The target is a putative pterin-4-alpha-carbinolamine dehydratase from bacteria. The site covers one face of a helix near its N-terminus, the loop leading into that helix, and a neighbouring strand.

Target sequence: MKPSTKLSPSEIAERLKSLPGWRLENGAILREYTTDGWPTTLMLVNAIGFFAEAADHHPDLAISWGKVQVKLWTHSAGGITASDVELAQLIERTALWRPQAGSSALRGTTKKFVGS

The starting design, a 67-residue minibinder: GVLKYNNKNELLEVIEVDGKIEYDITSKEDPDKKYYPYSAVKLKDGSLRVYWIDDDFDSGYKDFKKQ

Backbone model:
Amino acid sequence: MKPSTKLSPSEIAERLKSLPGWRLENGAILREYTTDGWPTTLMLVNAIGFFAEAADHHPDLAISWGKVQVKLWTHSAGGITASDVELAQLIERTALWRPQAGSSALRGTTKKFVGS
Amino acid sequence: GVLKYNNKNELLEVIEVDGKIEYDITSKEDPDKKYYPYSAVKLKDGSLRVYWIDDDFDSGYKDFKKQ
Repeated sequence: MKPSTKLSPSEIAERLKSLPGWRLENGAILREYTTDGWPTTLMLVNAIGFFAEAADHHPDLAISWGKVQVKLWTHSAGGITASDVELAQLIERTALWRPQAGSSALRGTTKKFVGS
Repeated sequence: GVLKYNNKNELLEVIEVDGKIEYDITSKEDPDKKYYPYSAVKLKDGSLRVYWIDDDFDSGYKDFKKQ
């Protein structure tokens, strides 16, 4: 278990260097994913919810047709903690995941699906 | 480090700042204020958008034109 210690601005900046697409905004780290429509949007929301529940750390989510916004911060710390960064890392490596071309037995979707 | 633009991730890629390549991310009203750049994205017009965080947990970006 990792204690929730508020990260300094320099620590947040360092961690965000490895999270392309994530931004600090109004005291939280945010990511917006695009999708090819409403069904994919709902599937992505459910996938994020699954990981959030397993981690016992929950983002704020906002959705519209073809978009999912993920907002992470730690209320009890009054800021951004390592827990926020770790869940962001998990979401980032799973939301855009595709089977590796040339080496996977899986063909992968031909749809637009989830995008950056 | 060097702030590098990565064309494969043109929207959101983390690039380190190199001491040889410096971007002017300063405040004229508070020139001692420290800024921490963490990402740079090449825009369609060829300019570089550099995202930053400051010591007050504020954030933003600045666009740099390449000539």

All structures and outcomes here are inferred from a computational model, not measured.

At the start, binder Y36, Y38, I53 and F57 lie against the target helix (P9 to K17), with F57 also reaching the preceding loop. Binder Y38 and Y51 meet R23 on the target strand, while I53 and S59 meet its neighbour L24.

## Mutant 1: P37A+D55E

Carrying P37A+D55E, the binder is predicted to bind far better than the starting design. Both positions only graze the target helix, before and after. Elsewhere, binder Y38 gains contact with target L24, I53 leaves target I12 and A13, and S59 loses its hydrogen bond to the L24 backbone.

Proline fits strands poorly, so removing it may let the strand bearing Y38 settle, though neither change is tested alone. Both carry forward in what is now the current lead.

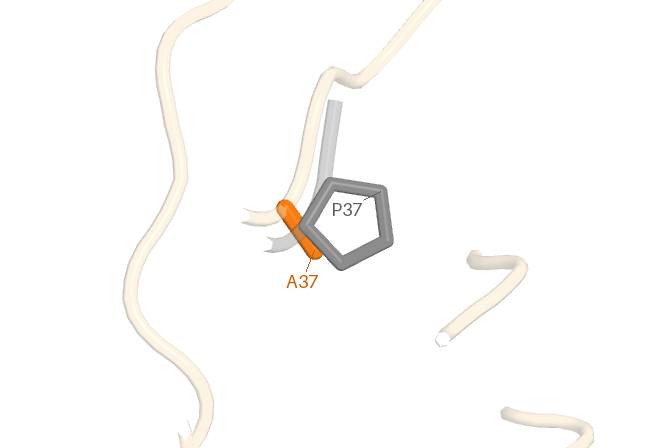
P37A, with no target residue near enough to draw; close-ups show the old side chain in gray, the new one in orange and target residues in blue. In every panel, a dashed line is a polar contact in that particular model; the text counts only contacts that most of the models share.

## Mutant 2: Y36W+F57Y

Under Y36W+F57Y, predicted affinity moves downward from the current lead. W36 keeps target P9 and S10 and adds A13. Y57 trades target S8 for G27 and hydrogen-bonds to the backbones of L7 and I80. Binder S59 regains its bond to target L24, but the lead's hydrogen bond from binder S39 to target R23 disappears. New polar contacts need not pay off, possibly because they replace equally good bonds to water.

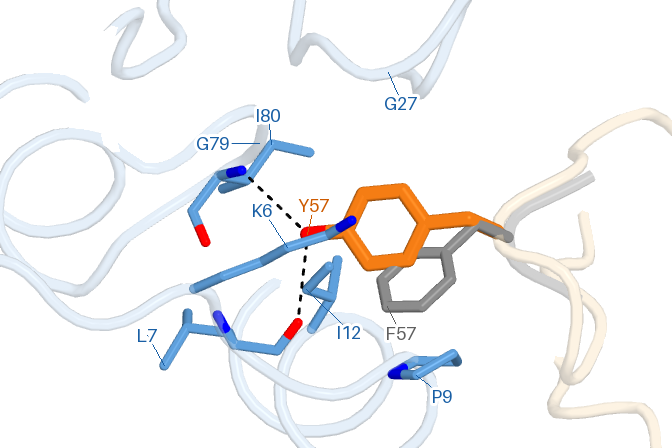
F57Y among target K6, L7, P9, I12, G27 and I80.

## Mutant 3: E22L+I53L

Following E22L+I53L, the binder is expected to bind far less tightly than the current lead. Binder E22 forms a salt bridge with K17 on the target helix, and uncharged L22 makes no lasting contact. L53 adds target I12 and A13, but binder Y38 leaves target L24 and S39 loses its bond to R23. The missing charge, the altered branching at 53, or both could be responsible.

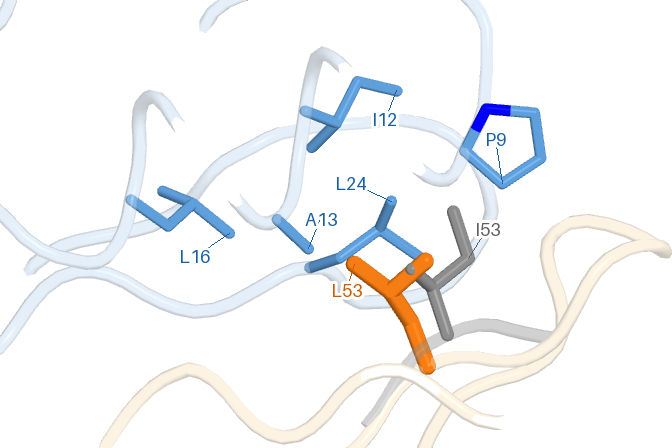
I53L beside target P9, I12, A13, L16 and L24.

## Mutant 4: Y36L+I53F

Relative to the current lead, Y36L+I53F is predicted to bind far worse. L36 holds target P9 but gives up S10, while F53 spreads onto target I12 and A13. Binder Y38 again leaves target L24, S39 loses its bond to R23, and F57 shifts from K6 toward L24. A ring at 53 may crowd its neighbours out of position.

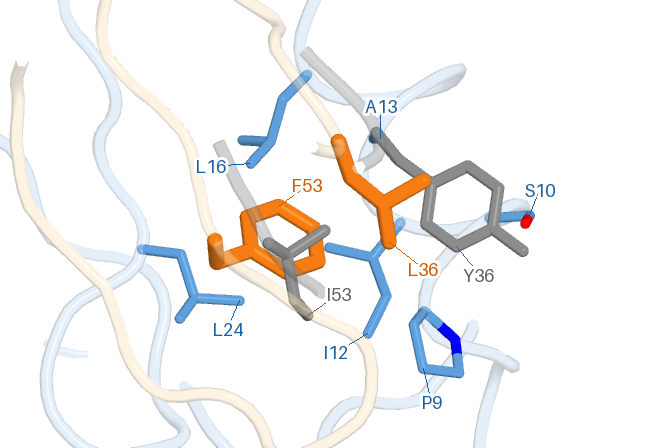
I53F and Y36L against target P9, S10, I12, A13 and L24.

## Mutant 5: E22V+Y36A

With E22V+Y36A, modelled binding is severely compromised compared with the current lead. V22 cannot pair with target K17, and A36 only brushes target A13 where tyrosine covers P9 and S10. The bond from binder S39 to target R23 also goes. Removing both a charge pair and a broad ring from the helix face plausibly explains the drop.

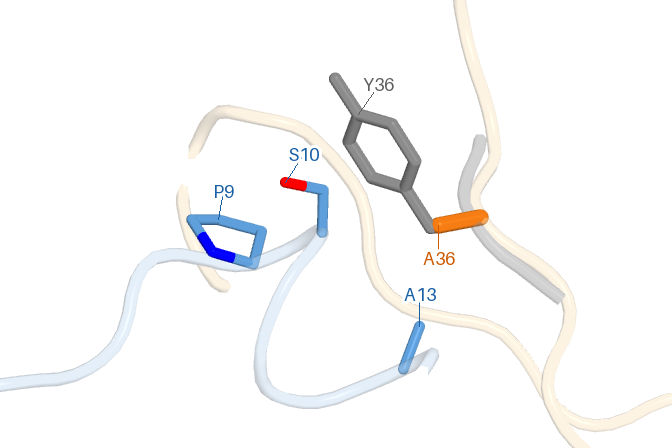
Y36A opposite target P9, S10 and A13.

## Mutant 6: Y36F+I53V

Carrying Y36F+I53V, the binder is impaired in predicted binding relative to the current lead. These conservative changes keep their target partners: P9 and S10 for F36, P9 and L24 for V53. Binder S59 regains its backbone bond to target L24, while Y38 stops packing against that residue. The lost hydroxyl or methyl group may matter to the fit even where the partners stay the same.

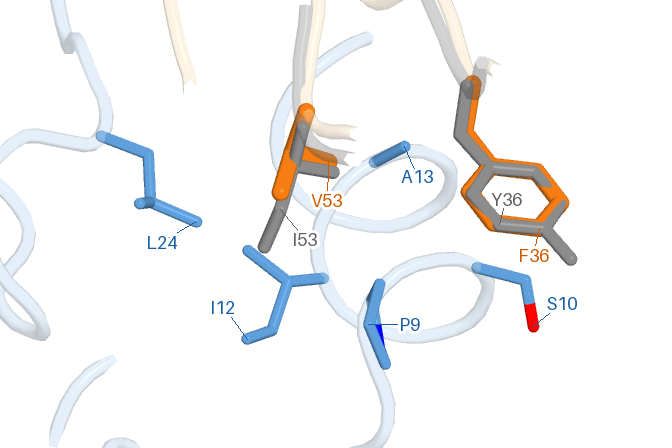
I53V and Y36F with target P9, S10, I12, A13 and L24.

## Mutant 7: Y38P+I53E

Under Y38P+I53E, computed affinity falls far below that of the current lead. In the lead, binder Y38 spans target A13, L16, R23 and L24 and hydrogen-bonds to the L24 backbone, while I53 touches target P9 and L24. The mutant cannot be placed reliably, so its contacts are unknown. Proline likely distorts the binder strand, and glutamate would bring a charge to a nonpolar patch.

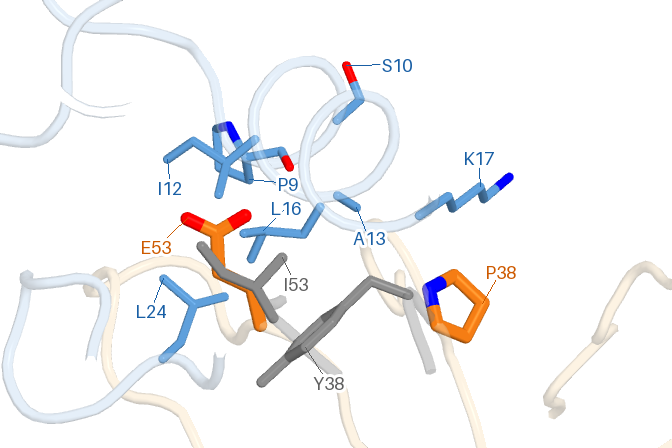
Y38P and I53E laid onto the earlier design's pose, near target P9, A13, L16 and L24.

## Mutant 8: E22D+S59D

Following E22D+S59D, the binder is predicted to hold the target less tightly than the current lead does. D22 keeps the charge but loses the salt bridge to target K17, presumably because it is too short. D59 stays against target L24 and adds a hydrogen bond to the N26 backbone, and binder Y23 now touches target K17. These additions apparently do not compensate.

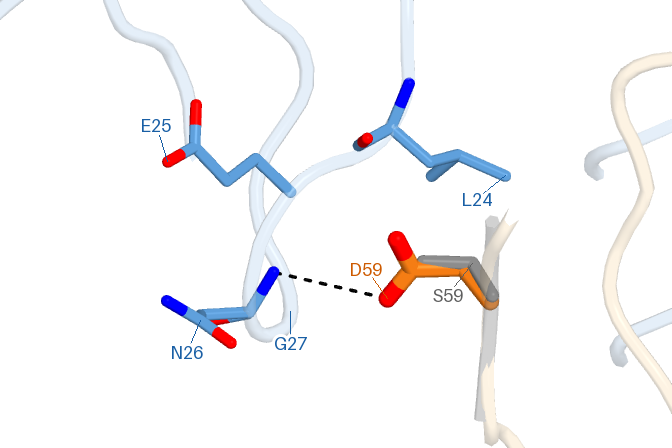
S59D alongside target L24, E25, N26 and G27.

## Mutant 9: Y38F+I53Y

Relative to the current lead, Y38F+I53Y is expected to bind far worse. No trustworthy arrangement of the complex emerges. F38 lacks the hydroxyl that presumably bonds to the backbone of target L24, and Y53 puts a bulky ring where isoleucine fits against target P9 and L24. Either could be the problem, so this is no clean test of the hydroxyl.

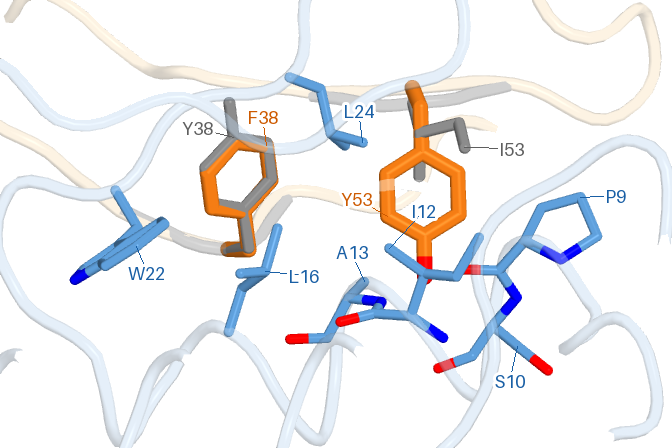
Y38F and I53Y superimposed on the earlier design's pose, with target P9, I12, A13, L16 and L24.

## Mutant 10: S39N+F57L

If S39N+F57L is introduced into the current lead, predicted binding is badly compromised. N39 gives up serine's hydrogen bond to target R23 and merely skims G21. L57 keeps target P9 and picks up L24, but abandons K6, S8 and I12, suggesting that a ring is better at reaching the loop. Binder Y38 and Y51 also lose their packing against target L24 and R23, respectively.

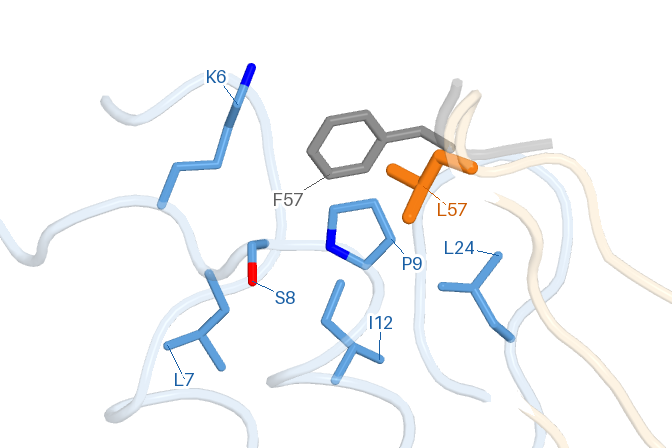
F57L near target K6, L7, S8, P9, I12 and L24.

## Mutant 11: S39A+S59V

Carrying S39A+S59V, the binder is heavily impaired in modelled binding compared with the current lead. A39 has no hydroxyl to offer target R23, and binder Y51 also comes away from that arginine. V59 touches target L24 as serine does. The contacts point toward the loosened hold on R23, although a cost from valine cannot be excluded.

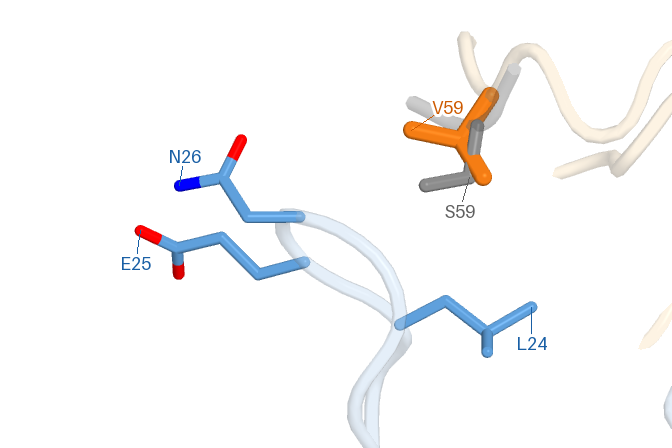
S59V next to target L24, E25 and N26.

## Mutant 12: S39Q+I53L

Under S39Q+I53L, predicted affinity moves sharply downward from the current lead. Q39 still hydrogen-bonds to target R23, and also touches P20 and bonds to the G21 backbone. L53 adds target I12 and A13. These richer contacts do not explain the result. One clue is that binder Y38 stops packing against target L24, as it does in the earlier I53L mutant.

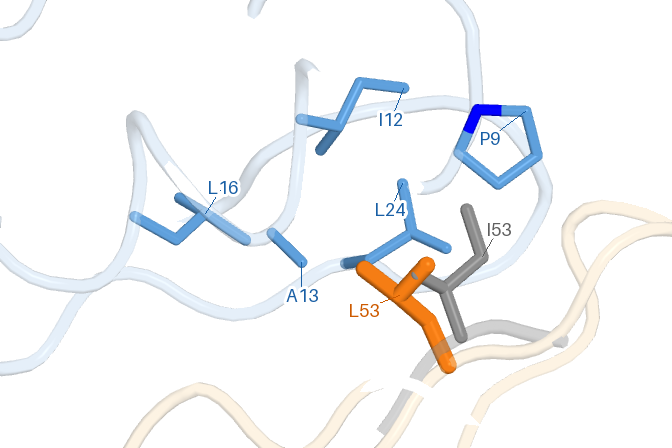
I53L facing target P9, I12, A13, L16 and L24.

## Mutant 13: L11P+S59D

Following L11P+S59D, the binder is expected to bind less tightly than the current lead. Binder position 11 makes no persistent target contact with either side chain, but proline there may disturb its strand. D59 again bonds to the backbone of target N26, while binder S39 loses its bond to target R23. In neither pairing does the N26 bond come with a net gain.

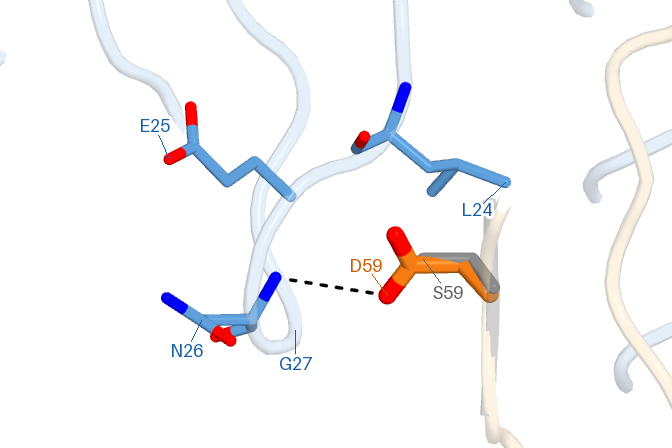
S59D with target L24, E25, N26 and G27.

## Mutant 14: Y38I+S39W

Relative to the current lead, Y38I+S39W is computed to bind far worse. Its position on the target is too uncertain to read contacts from. Isoleucine probably cannot bridge the target helix and strand as tyrosine does, and tryptophan is very large for the spot where serine meets target R23.

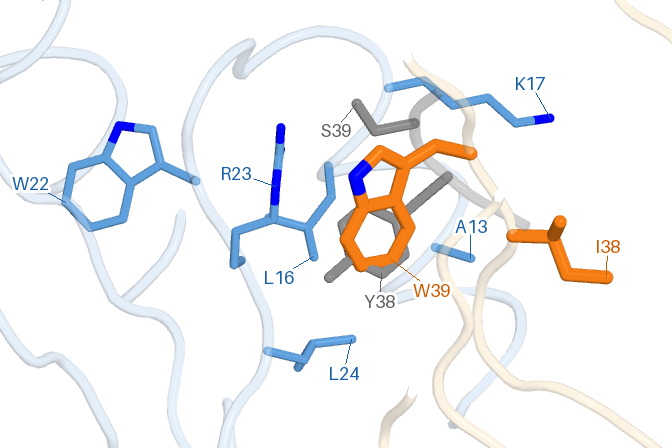
Y38I and S39W overlaid on the earlier design's pose, beside target A13, L16, K17, W22, R23 and L24.

## Mutant 15: Y38L+F57V

With Y38L+F57V, predicted binding is strongly compromised against the current lead. Again there is no dependable placement. Both replacements are hydrophobic, but they remove the ring lying between target L16 and L24 and the ring covering target K6, S8, P9 and I12. Hydrophobicity alone seems a poor substitute for their reach and for tyrosine's hydrogen bond.

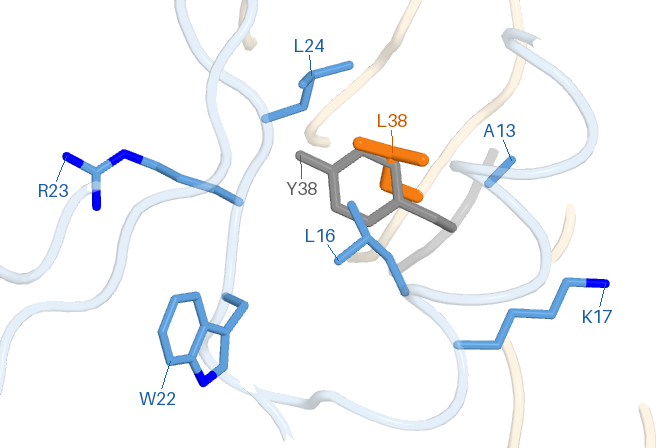
Y38L set onto the earlier design's pose, among target A13, L16, R23 and L24.

## Mutant 16: E29K+Y51R

Carrying E29K+Y51R, the binder is improved in predicted binding over the current lead. Binder position 29 sits in a loop with no stable target contact before or after. R51 lies against target R23 as tyrosine does, despite bringing like charges together. Binder I53 gains target I12, and S39 loses its bond to target R23.

Arginines can stack through their flat guanidinium groups, but the contacts do not clearly explain the gain, and neither change is isolated. Both carry forward.

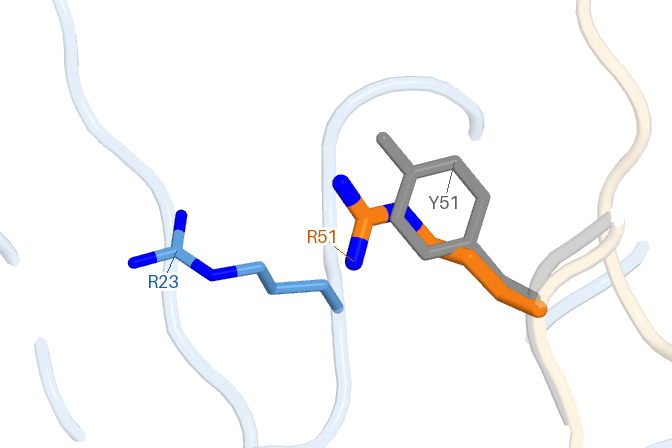
Y51R beside target R23.

## What the target wants

The best design overall is mutant 16, which carries E29K+P37A+Y51R+D55E. It is predicted to bind far better than the start, with a confidently modelled interface.

Final sequence: GVLKYNNKNELLEVIEVDGKIEYDITSKKDPDKKYYAYSAVKLKDGSLRVRWIDEDFDSGYKDFKKQ

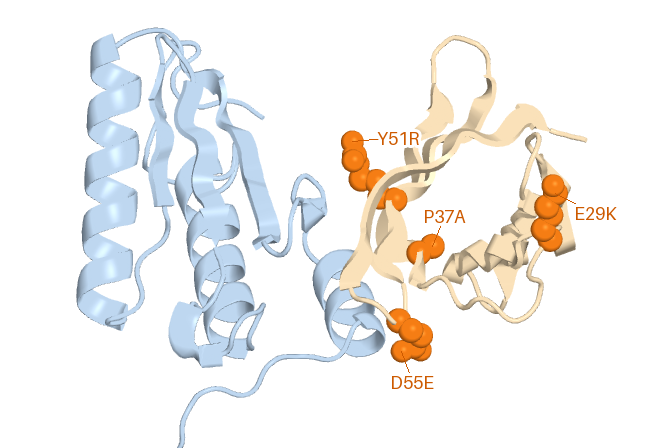
The final complex, with the target in pale blue, the binder in pale orange and side chains that differ from the start as orange spheres.

The predictions favor a binder sheet that spans the target's helix and strand. Keep tyrosine at 38 to cover target A13, L16, R23 and L24 and bond to the L24 backbone. Around target P9, they favor tyrosine at 36, isoleucine at 53 and phenylalanine at 57. At the edges, they favor glutamate at 22, long enough to reach target K17, and small serines at 39 and 59, although the bond from S39 to target R23 is dispensable. Position 51 can meet R23 with tyrosine or arginine.

They argue against prolines in the strands, replacing the rings at 36, 38 and 57, reshaping or charging position 53, and shortening or neutralizing E22. Extra contacts are a poor guide, especially when Y38 loses its packing against target L24. Since every mutant pairs two changes, each single-position preference remains an inference.